# Design review: a nanobody against an Owenia fusiformis WSC domain-containing protein

The target was a WSC domain-containing protein from Owenia fusiformis.

Target sequence: MIPTPICLAIVFYLGCFKDRAHVAGARDMDGLGLPHGFQHQEMTIEICTNYCRTRGFKYAGVQWAYSCYCADKFGKYGNAAESACKMACKGNPNQDCGGDERNGIFLVR

Starting nanobody, numbered sequentially along the chain: QVQLQESGGGLVQAGGSLRLSCAVSGISSSSYDLYWYRQAPGKQRELVAIINSYGFTGYADSAKGRFTISRDNTKNTVYLQMDNLKPEDTAVYYCNADYGRSDYWGQGTQVTVSS

Predicted starting complex, target first:
């Protein structure tokens, strides 16, 4: 059996960032054009970062345990305390998937 | 035409400091994200620091507390201040700008930290 080389996707955590969920068109990361992002009942960091990377985006943002946003820009509303991005991912309770109007943002090149 | 030019590299003893500069031309100040990467011999290129178009800064764990990225919009120049340098910081340092859908790279500047 020929071993398959592990191709590590380089992801880099940038921090916790504010978002605006309740005003149409105000999302910090709106590259998908989806008001509530890509949602997955078993969301993980890898699901979100792979989703954004394969679609050609530079950044992935996890929010609200199960939402994922992609964009080529981020940080319009500034940083938030890391404690605001500690909502456990629905698909992996050992991972942090943002918070209420808080994106945990990754560089996914 | 977009051009990035690094400067400020050199030989320094452990514990010392260097300030790298990336002079950017051909794109407007604050219209791009800028990254410092480094590559040591035989290793993959790694991200060191980012400054985005809104002024957010981020650092690799190896750089936190020792390196500071900053931008001077009047000179369209981004800096990497490197303090408390260690031999493992020895590498070629590259600046990389992302503007539109295009990637722009400088030529690299050598940093060598002797013990």
């Amino acid at each position: 059996m020929i071993p398959t080389p592990i191709c590590l996707a380089i992801v880099f955590y940038l921090g916790c960032f504010k978002d605006r969920a309740h005003v149409a068109g105000a999302r910090d990361m709106d590259g998908l054009g989806l008001p509530h992002g890509f949602q997955h009942q078993e969301m993980t960091i890898e699901i979100c970062t792979n989703y954004c990377r394969t679609r050609g985006f530079k950044y992935a943002g996890v929010q609200w345990a199960y939402s994922c946003y992609c964009a080529d820009k981020f940080g319009k509303y500034g940083n938030a305390a890391e404690s605001a991005c500690k909502m456990a991912c629905k698909g992996n309770p050992n991972q942090d998937c943002g918070g209420d109007e808080r994106n945990g943002i990754f560089l996914v090149r | 035409q977009v051009q990035l030019q690094e400067s400020g590299g050199g030989l320094v003893q452990a514990g010392g400091s260097l300030r790298l500069s990336c002079a950017v031309s051909g794109i407007s100040s604050s219209s791009y994200d800028l990254y410092w990467y480094r590559q040591a011999p035989g290793k993959q290129r790694e991200l060191v620091a980012i400054i985005n178009s809104y002024g957010f800064t981020g650092y690799a764990d190896s750089a936190k507390g020792r390196f500071t990225i900053s931008r001077d919009n009047t000179k369209n120049t981004v800096y990497l201040q490197m303090d408390n340098l260690k031999p493992e910081d020895t590498a070629v340092y590259y600046c990389n700008a992302d503007y539109g859908r295009s990637d722009y790279w400088g030529q690299g500047t050598q940093v060598t930290v002797s013990s």

All structures and changes in binding were computed, not measured.

## Mutant 1: S53R and Y54M

In this binder, S53R with Y54M was predicted to reduce binding sharply. In CDR2, Tyr54 had rested against target Phe74, Gly75 and Lys76, while Ser53 had grazed target Lys73. The mutant could not be placed reliably. Losing the flat ring or adding positive charge near a target lysine may have been responsible.

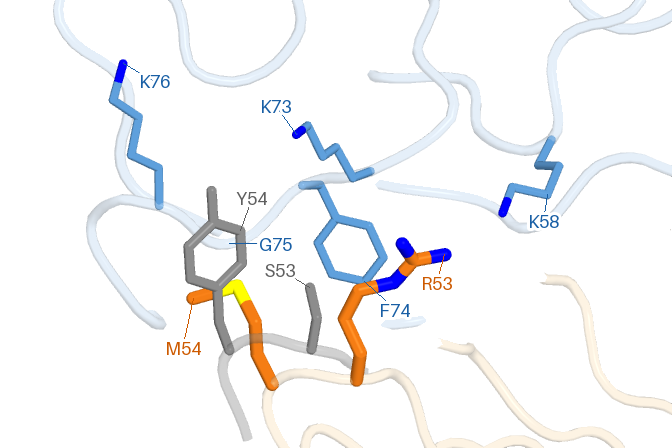
Y54M and S53R near target Lys73, Phe74 and Lys76, with old side chains gray, new ones orange and target residues blue. Throughout, dashed lines are the polar contacts of just the one model drawn; only those that persist from model to model count as bonds in the text.

## Mutant 2: N52E and F56V

The short version for N52E with F56V: much worse predicted binding. In CDR2, Asn52 had touched target Phe74 and hydrogen-bonded to its backbone, and Phe56 had covered target Leu14, Phe17, Phe74 and Asn79. No dependable pose emerged. Glutamate lacks asparagine's donor group and valine has less reach than phenylalanine, so either could have hurt.

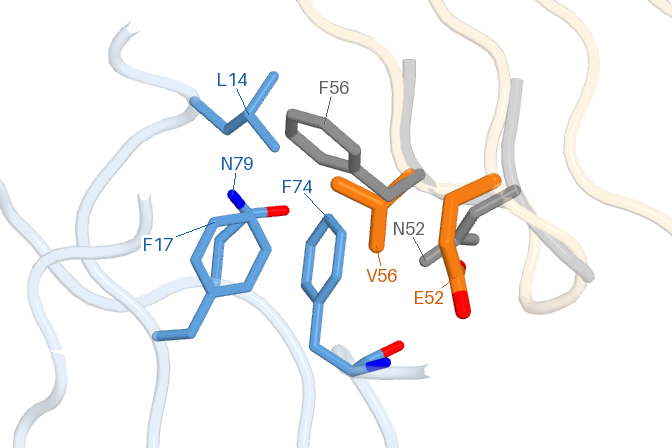
F56V and N52E beside target Leu14, Phe17, Phe74 and Asn79.

## Mutant 3: S31T and Y35W

The modeled substitutions were S31T and Y35W in CDR1, and they appeared to impair binding. Position 31 made no lasting contact in either form. Tyr35 had hydrogen-bonded to target Tyr59 and leaned on target Leu107. Trp35 lay against both and target Lys58 but lost the hydrogen bond, suggesting that a larger ring could not replace the hydroxyl.

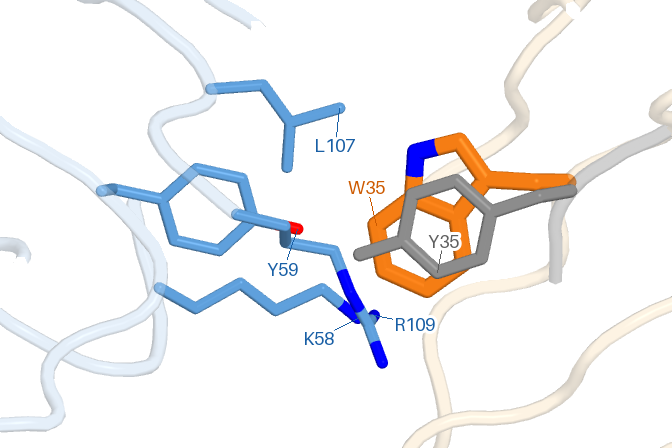
Y35W among target Lys58, Tyr59, Leu107 and Arg109.

## Mutant 4: Y59N and N96Y

After Y59N and N96Y, the binder showed a loss in predicted affinity relative to the incumbent, still the starting design. Binder position 59, in CDR2, brushed target Phe12 before and after. In CDR3, Asn96 had skimmed target Arg109, whereas Tyr96 found no steady partner. These marginal contacts did not explain the loss.

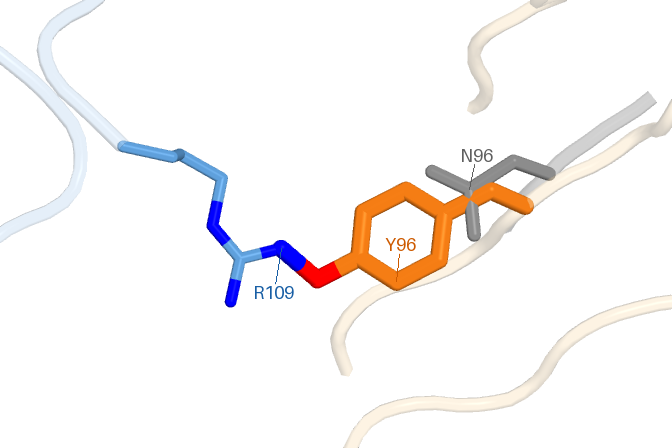
N96Y shown with target Arg109.

## Mutant 5: Y54H and D103Y

With Y54H and D103Y introduced, computed affinity fell steeply. Binder Tyr54 had lain along target Phe74 through Lys76, and Asp103 in CDR3 had formed a salt bridge with target Arg109. The mutant had no convincing pose, perhaps because of the smaller ring, the missing charge or both.

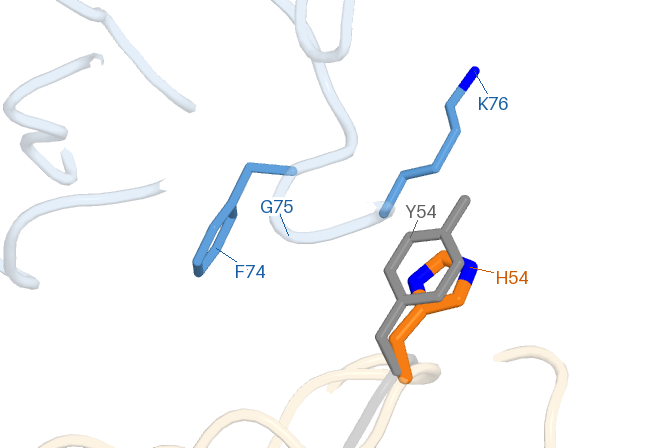
Y54H laid onto the earlier design's pose, beside target Phe74, Gly75 and Lys76.

## Mutant 6: F56H and D103E

In this binder, F56H with D103E was predicted to boost binding. His56 kept the contact with target Phe17, traded target Leu14 and Phe74 for Gly75 and Gly78, and hydrogen-bonded to target Asn79 and the Gly75 backbone. Binder Glu103 preserved the salt bridge to target Arg109. Either the new polar bonds or the longer acid might have helped. Both substitutions were carried forward in the new incumbent.

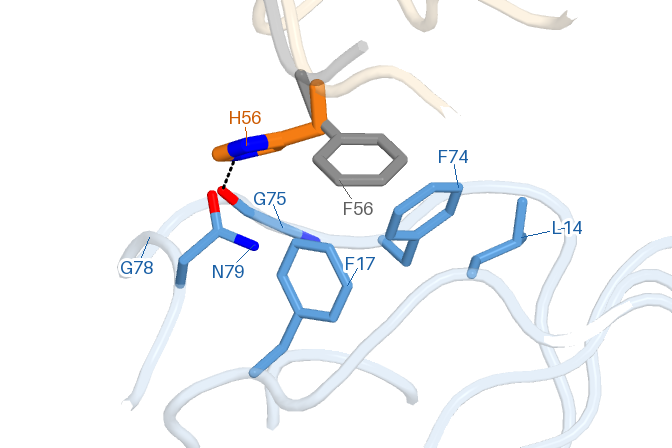
F56H among target Phe17, Gly75, Gly78 and Asn79.

## Mutant 7: Y35H and Y54R

For Y35H with Y54R, the prediction in short was far worse binding. Binder Tyr35 had engaged target Tyr59 and Leu107, and binder Tyr54 the loop around target Gly75. No reliable complex was found. Histidine may have been too short to keep the hydrogen bond, and arginine may have been repelled by target Lys76.

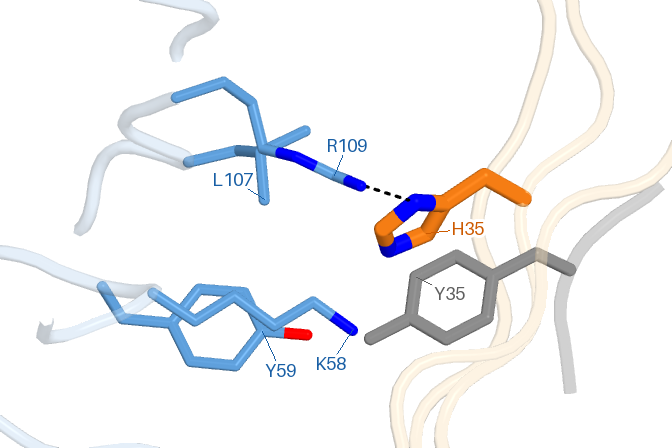
Y35H near target Lys58, Tyr59, Leu107 and Arg109.

## Mutant 8: D33I and T57S

Modeled next were D33I and T57S, which appeared to impair binding severely. Asp33 in CDR1 had hydrogen-bonded to target Tyr59. The binder now adopted a different pose, with Ile33 against target Leu14 and Phe74, and CDR2 position 57 grazing target Phe12 instead of Leu14. Replacing a polar anchor with a hydrocarbon plausibly displaced it.

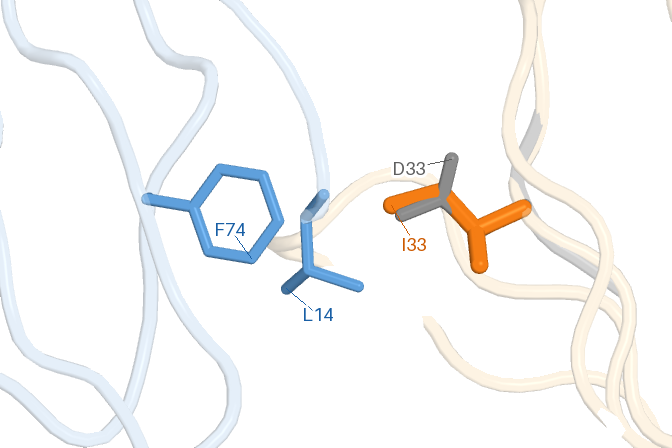
D33I with target Leu14 and Phe74, the old binder laid onto the new pose.

## Mutant 9: D33N and E103S

After D33N and E103S, the binder showed a large loss in computed affinity against the incumbent. The two acids had bonded to target Tyr59 and Arg109, respectively, and without them the placement was uncertain. Asparagine can still form hydrogen bonds, so negative charge at one or both positions may have mattered on this lysine- and arginine-rich surface.

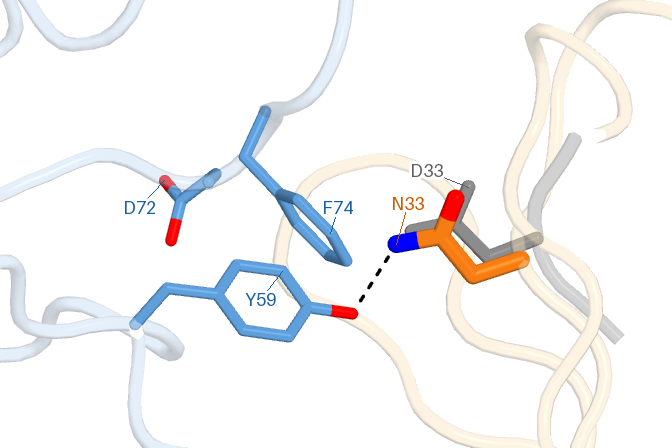
D33N beside target Tyr59, Asp72 and Phe74.

## Mutant 10: D33Q and Y59P

With D33Q and Y59P in place, predicted affinity dropped far below the incumbent's. Binder Asp33 had bonded to target Tyr59, while the binder's own Tyr59 had only brushed target Phe12. No trustworthy pose remained. Glutamine may have overshot the hydrogen bond, or proline may have distorted the backbone at the end of CDR2.

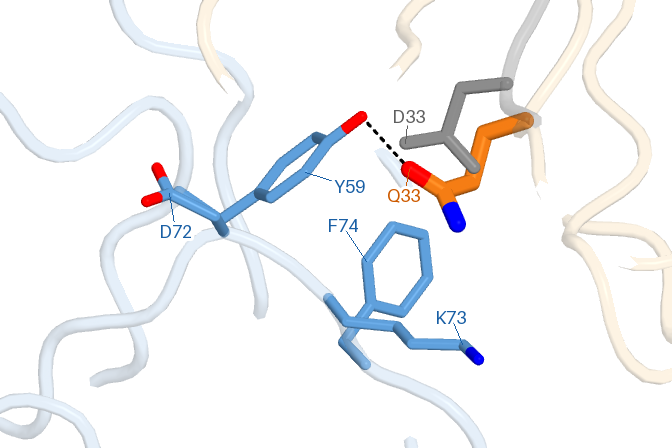
D33Q near target Tyr59, Asp72, Lys73 and Phe74.

## Mutant 11: H56F and D98Y

In this binder, H56F with D98Y improved predicted binding. Restored Phe56 gave up histidine's hydrogen bonds and again covered target Leu14, Phe17, Phe74 and Asn79. In CDR3, Tyr98 lost aspartate's salt bridge to target Lys58 but lay against that lysine and target Asp72, hydrogen-bonding to the latter.

The pose shifted, bringing binder Tyr35, Tyr94 and Arg101 against target Lys58, Pro3 and Gly56, respectively. Removing an acid near target Asp72 may have allowed a closer fit, although neither substitution was tested alone. This mutant became the incumbent, retaining Glu103.

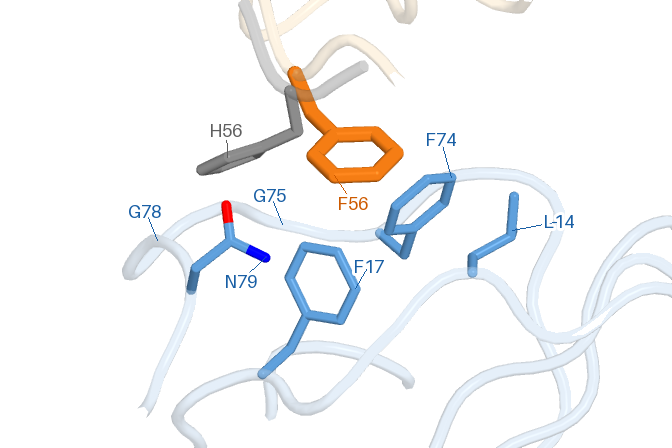
H56F among target Leu14, Phe17, Phe74 and Asn79.

## Mutant 12: Y54T and Y59N

The short version for Y54T with Y59N: much weaker modeled binding. Binder Tyr54 had spanned target Phe74 through Lys76, whereas binder Tyr59 had scarcely reached target Phe12. The mutant settled into no clear pose. Threonine was probably too small to cover that loop, though Y59N had also accompanied the loss in mutant 4.

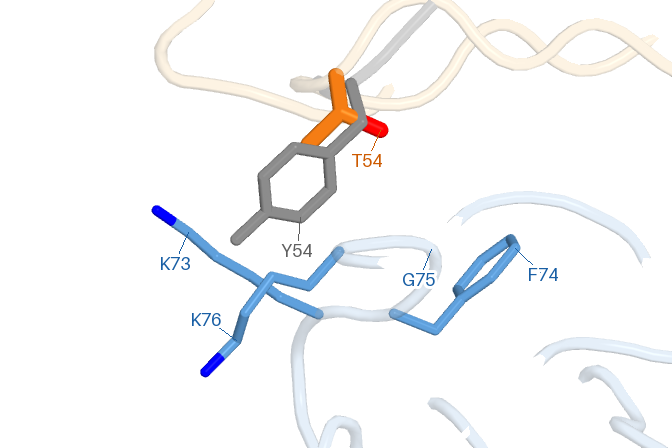
Y54T beside target Lys73, Phe74, Gly75 and Lys76.

## Mutant 13: F56D and Y98D

This model carried F56D and Y98D, which appeared to weaken binding greatly. Binder Phe56 had covered the patch around target Phe17, and Tyr98 had engaged target Lys58 and Asp72. No credible pose survived. The sequence differed from mutant 6 only by aspartate instead of histidine at position 56, implicating Asp56, probably because its charge faced hydrophobic side chains.

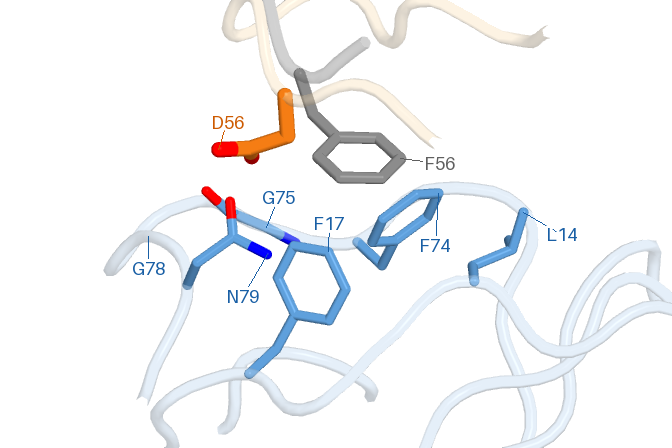
F56D near target Leu14, Phe17, Phe74 and Asn79.

## Mutant 14: Y54F and Y59Q

After Y54F and Y59Q, the binder lost predicted affinity relative to the incumbent. Phe54 still lay on target Phe74, Gly75 and Lys76, and Gln59 still grazed target Phe12, but binder Arg101 no longer rested on target Gly56. The ring apparently sufficed to hold the pose. The unchanged local contacts did not reveal which substitution cost affinity.

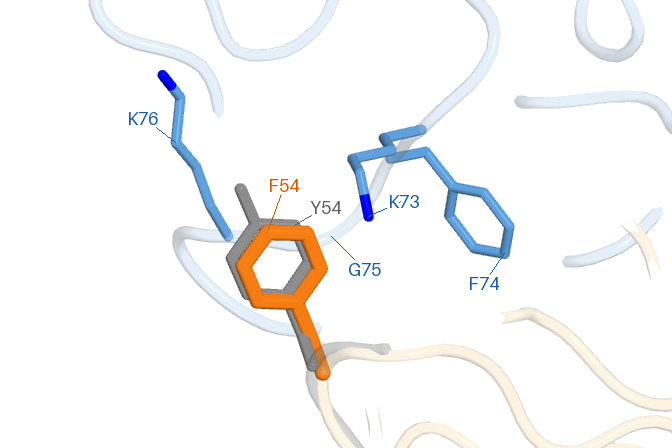
Y54F alongside target Lys73, Phe74, Gly75 and Lys76.

## Mutant 15: N52K and F56V

With N52K and F56V introduced, modeled affinity fell sharply. Binder Asn52 and Phe56 had both contacted target Phe74, and their replacements left the pose unresolved. Opposite charges at position 52 had now fared alike, but both came with Val56, which alone might have explained the losses.

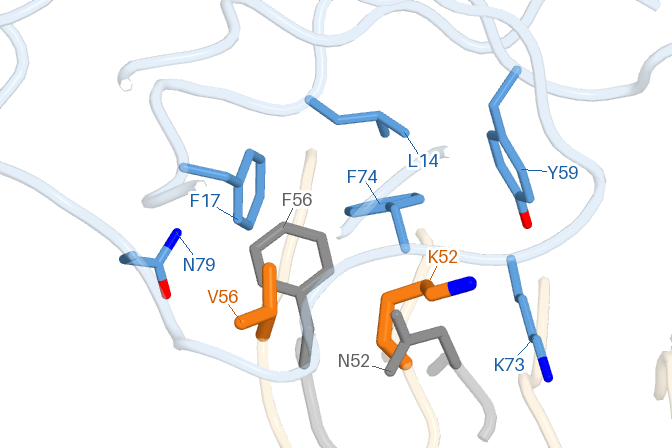
F56V and N52K near target Leu14, Phe17, Lys73 and Phe74.

## Mutant 16: D33S and I50F

In this binder, D33S with I50F was expected to reduce binding drastically. Asp33 had bonded to target Tyr59, and Ile50 in CDR2 had fitted against target Leu14 and Phe74. The mutant could not be positioned with confidence. Serine may have fallen short of its partner, or phenylalanine may have crowded the interface.

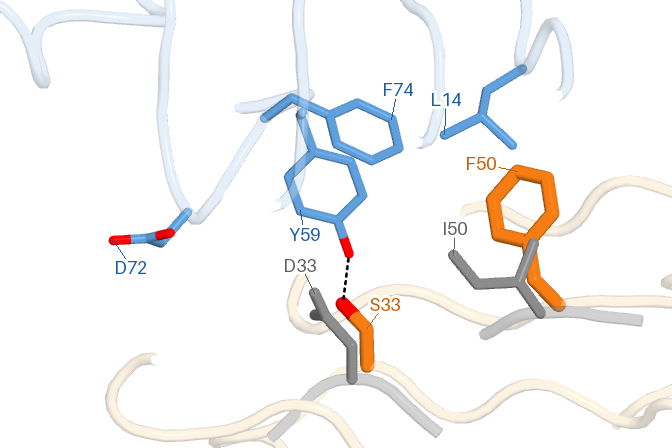
I50F and D33S with target Leu14, Tyr59, Asp72 and Phe74.

## The final design and what the target wanted

The best design was mutant 11, which differed from the start by D98Y and D103E: QVQLQESGGGLVQAGGSLRLSCAVSGISSSSYDLYWYRQAPGKQRELVAIINSYGFTGYADSAKGRFTISRDNTKNTVYLQMDNLKPEDTAVYYCNAYYGRSEYWGQGTQVTVSS

Its predicted binding was better than the starting design's, with moderate confidence in the interface. Binder Glu103 now paired with target Lys58 instead of Arg109. Binder Arg101 formed a salt bridge with target Asp72 and hydrogen-bonded to the backbone of target Arg55 and Gly56. From the framework, Arg45 and Tyr94 met target Pro3, and Leu47 met target Phe12.

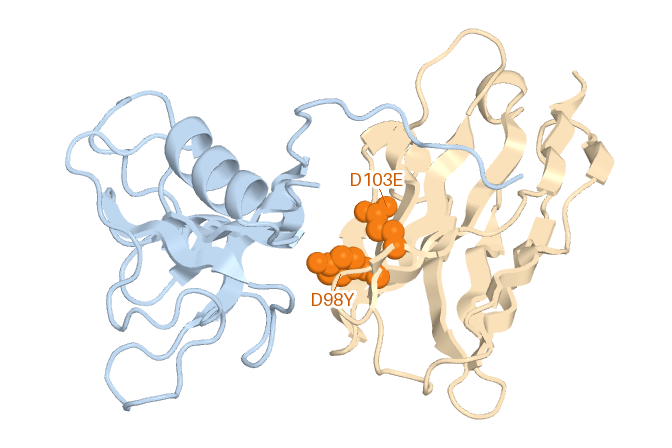
The final complex, with the target pale blue, the binder pale orange and the D98Y and D103E side chains as orange spheres.

The predictions favored a CDR2 gathered around target Phe74: aliphatic Ile50, backbone-bonding Asn52, tyrosine at 54 and a ring at 56, either phenylalanine or histidine. In CDR1, they favored Asp33 and Tyr35 as hydrogen-bond partners for target Tyr59. In CDR3, they favored Tyr98 and an acid at 103, alongside Arg101, facing target Lys58 and Asp72.

They argued most directly against aspartate at binder position 56. Replacing binder Asp33, Tyr35, Asn52, Tyr54 or even the lightly engaged Tyr59, enlarging Ile50, or neutralizing position 103 also accompanied predicted losses. Those substitutions came in pairs, so their individual costs remained uncertain.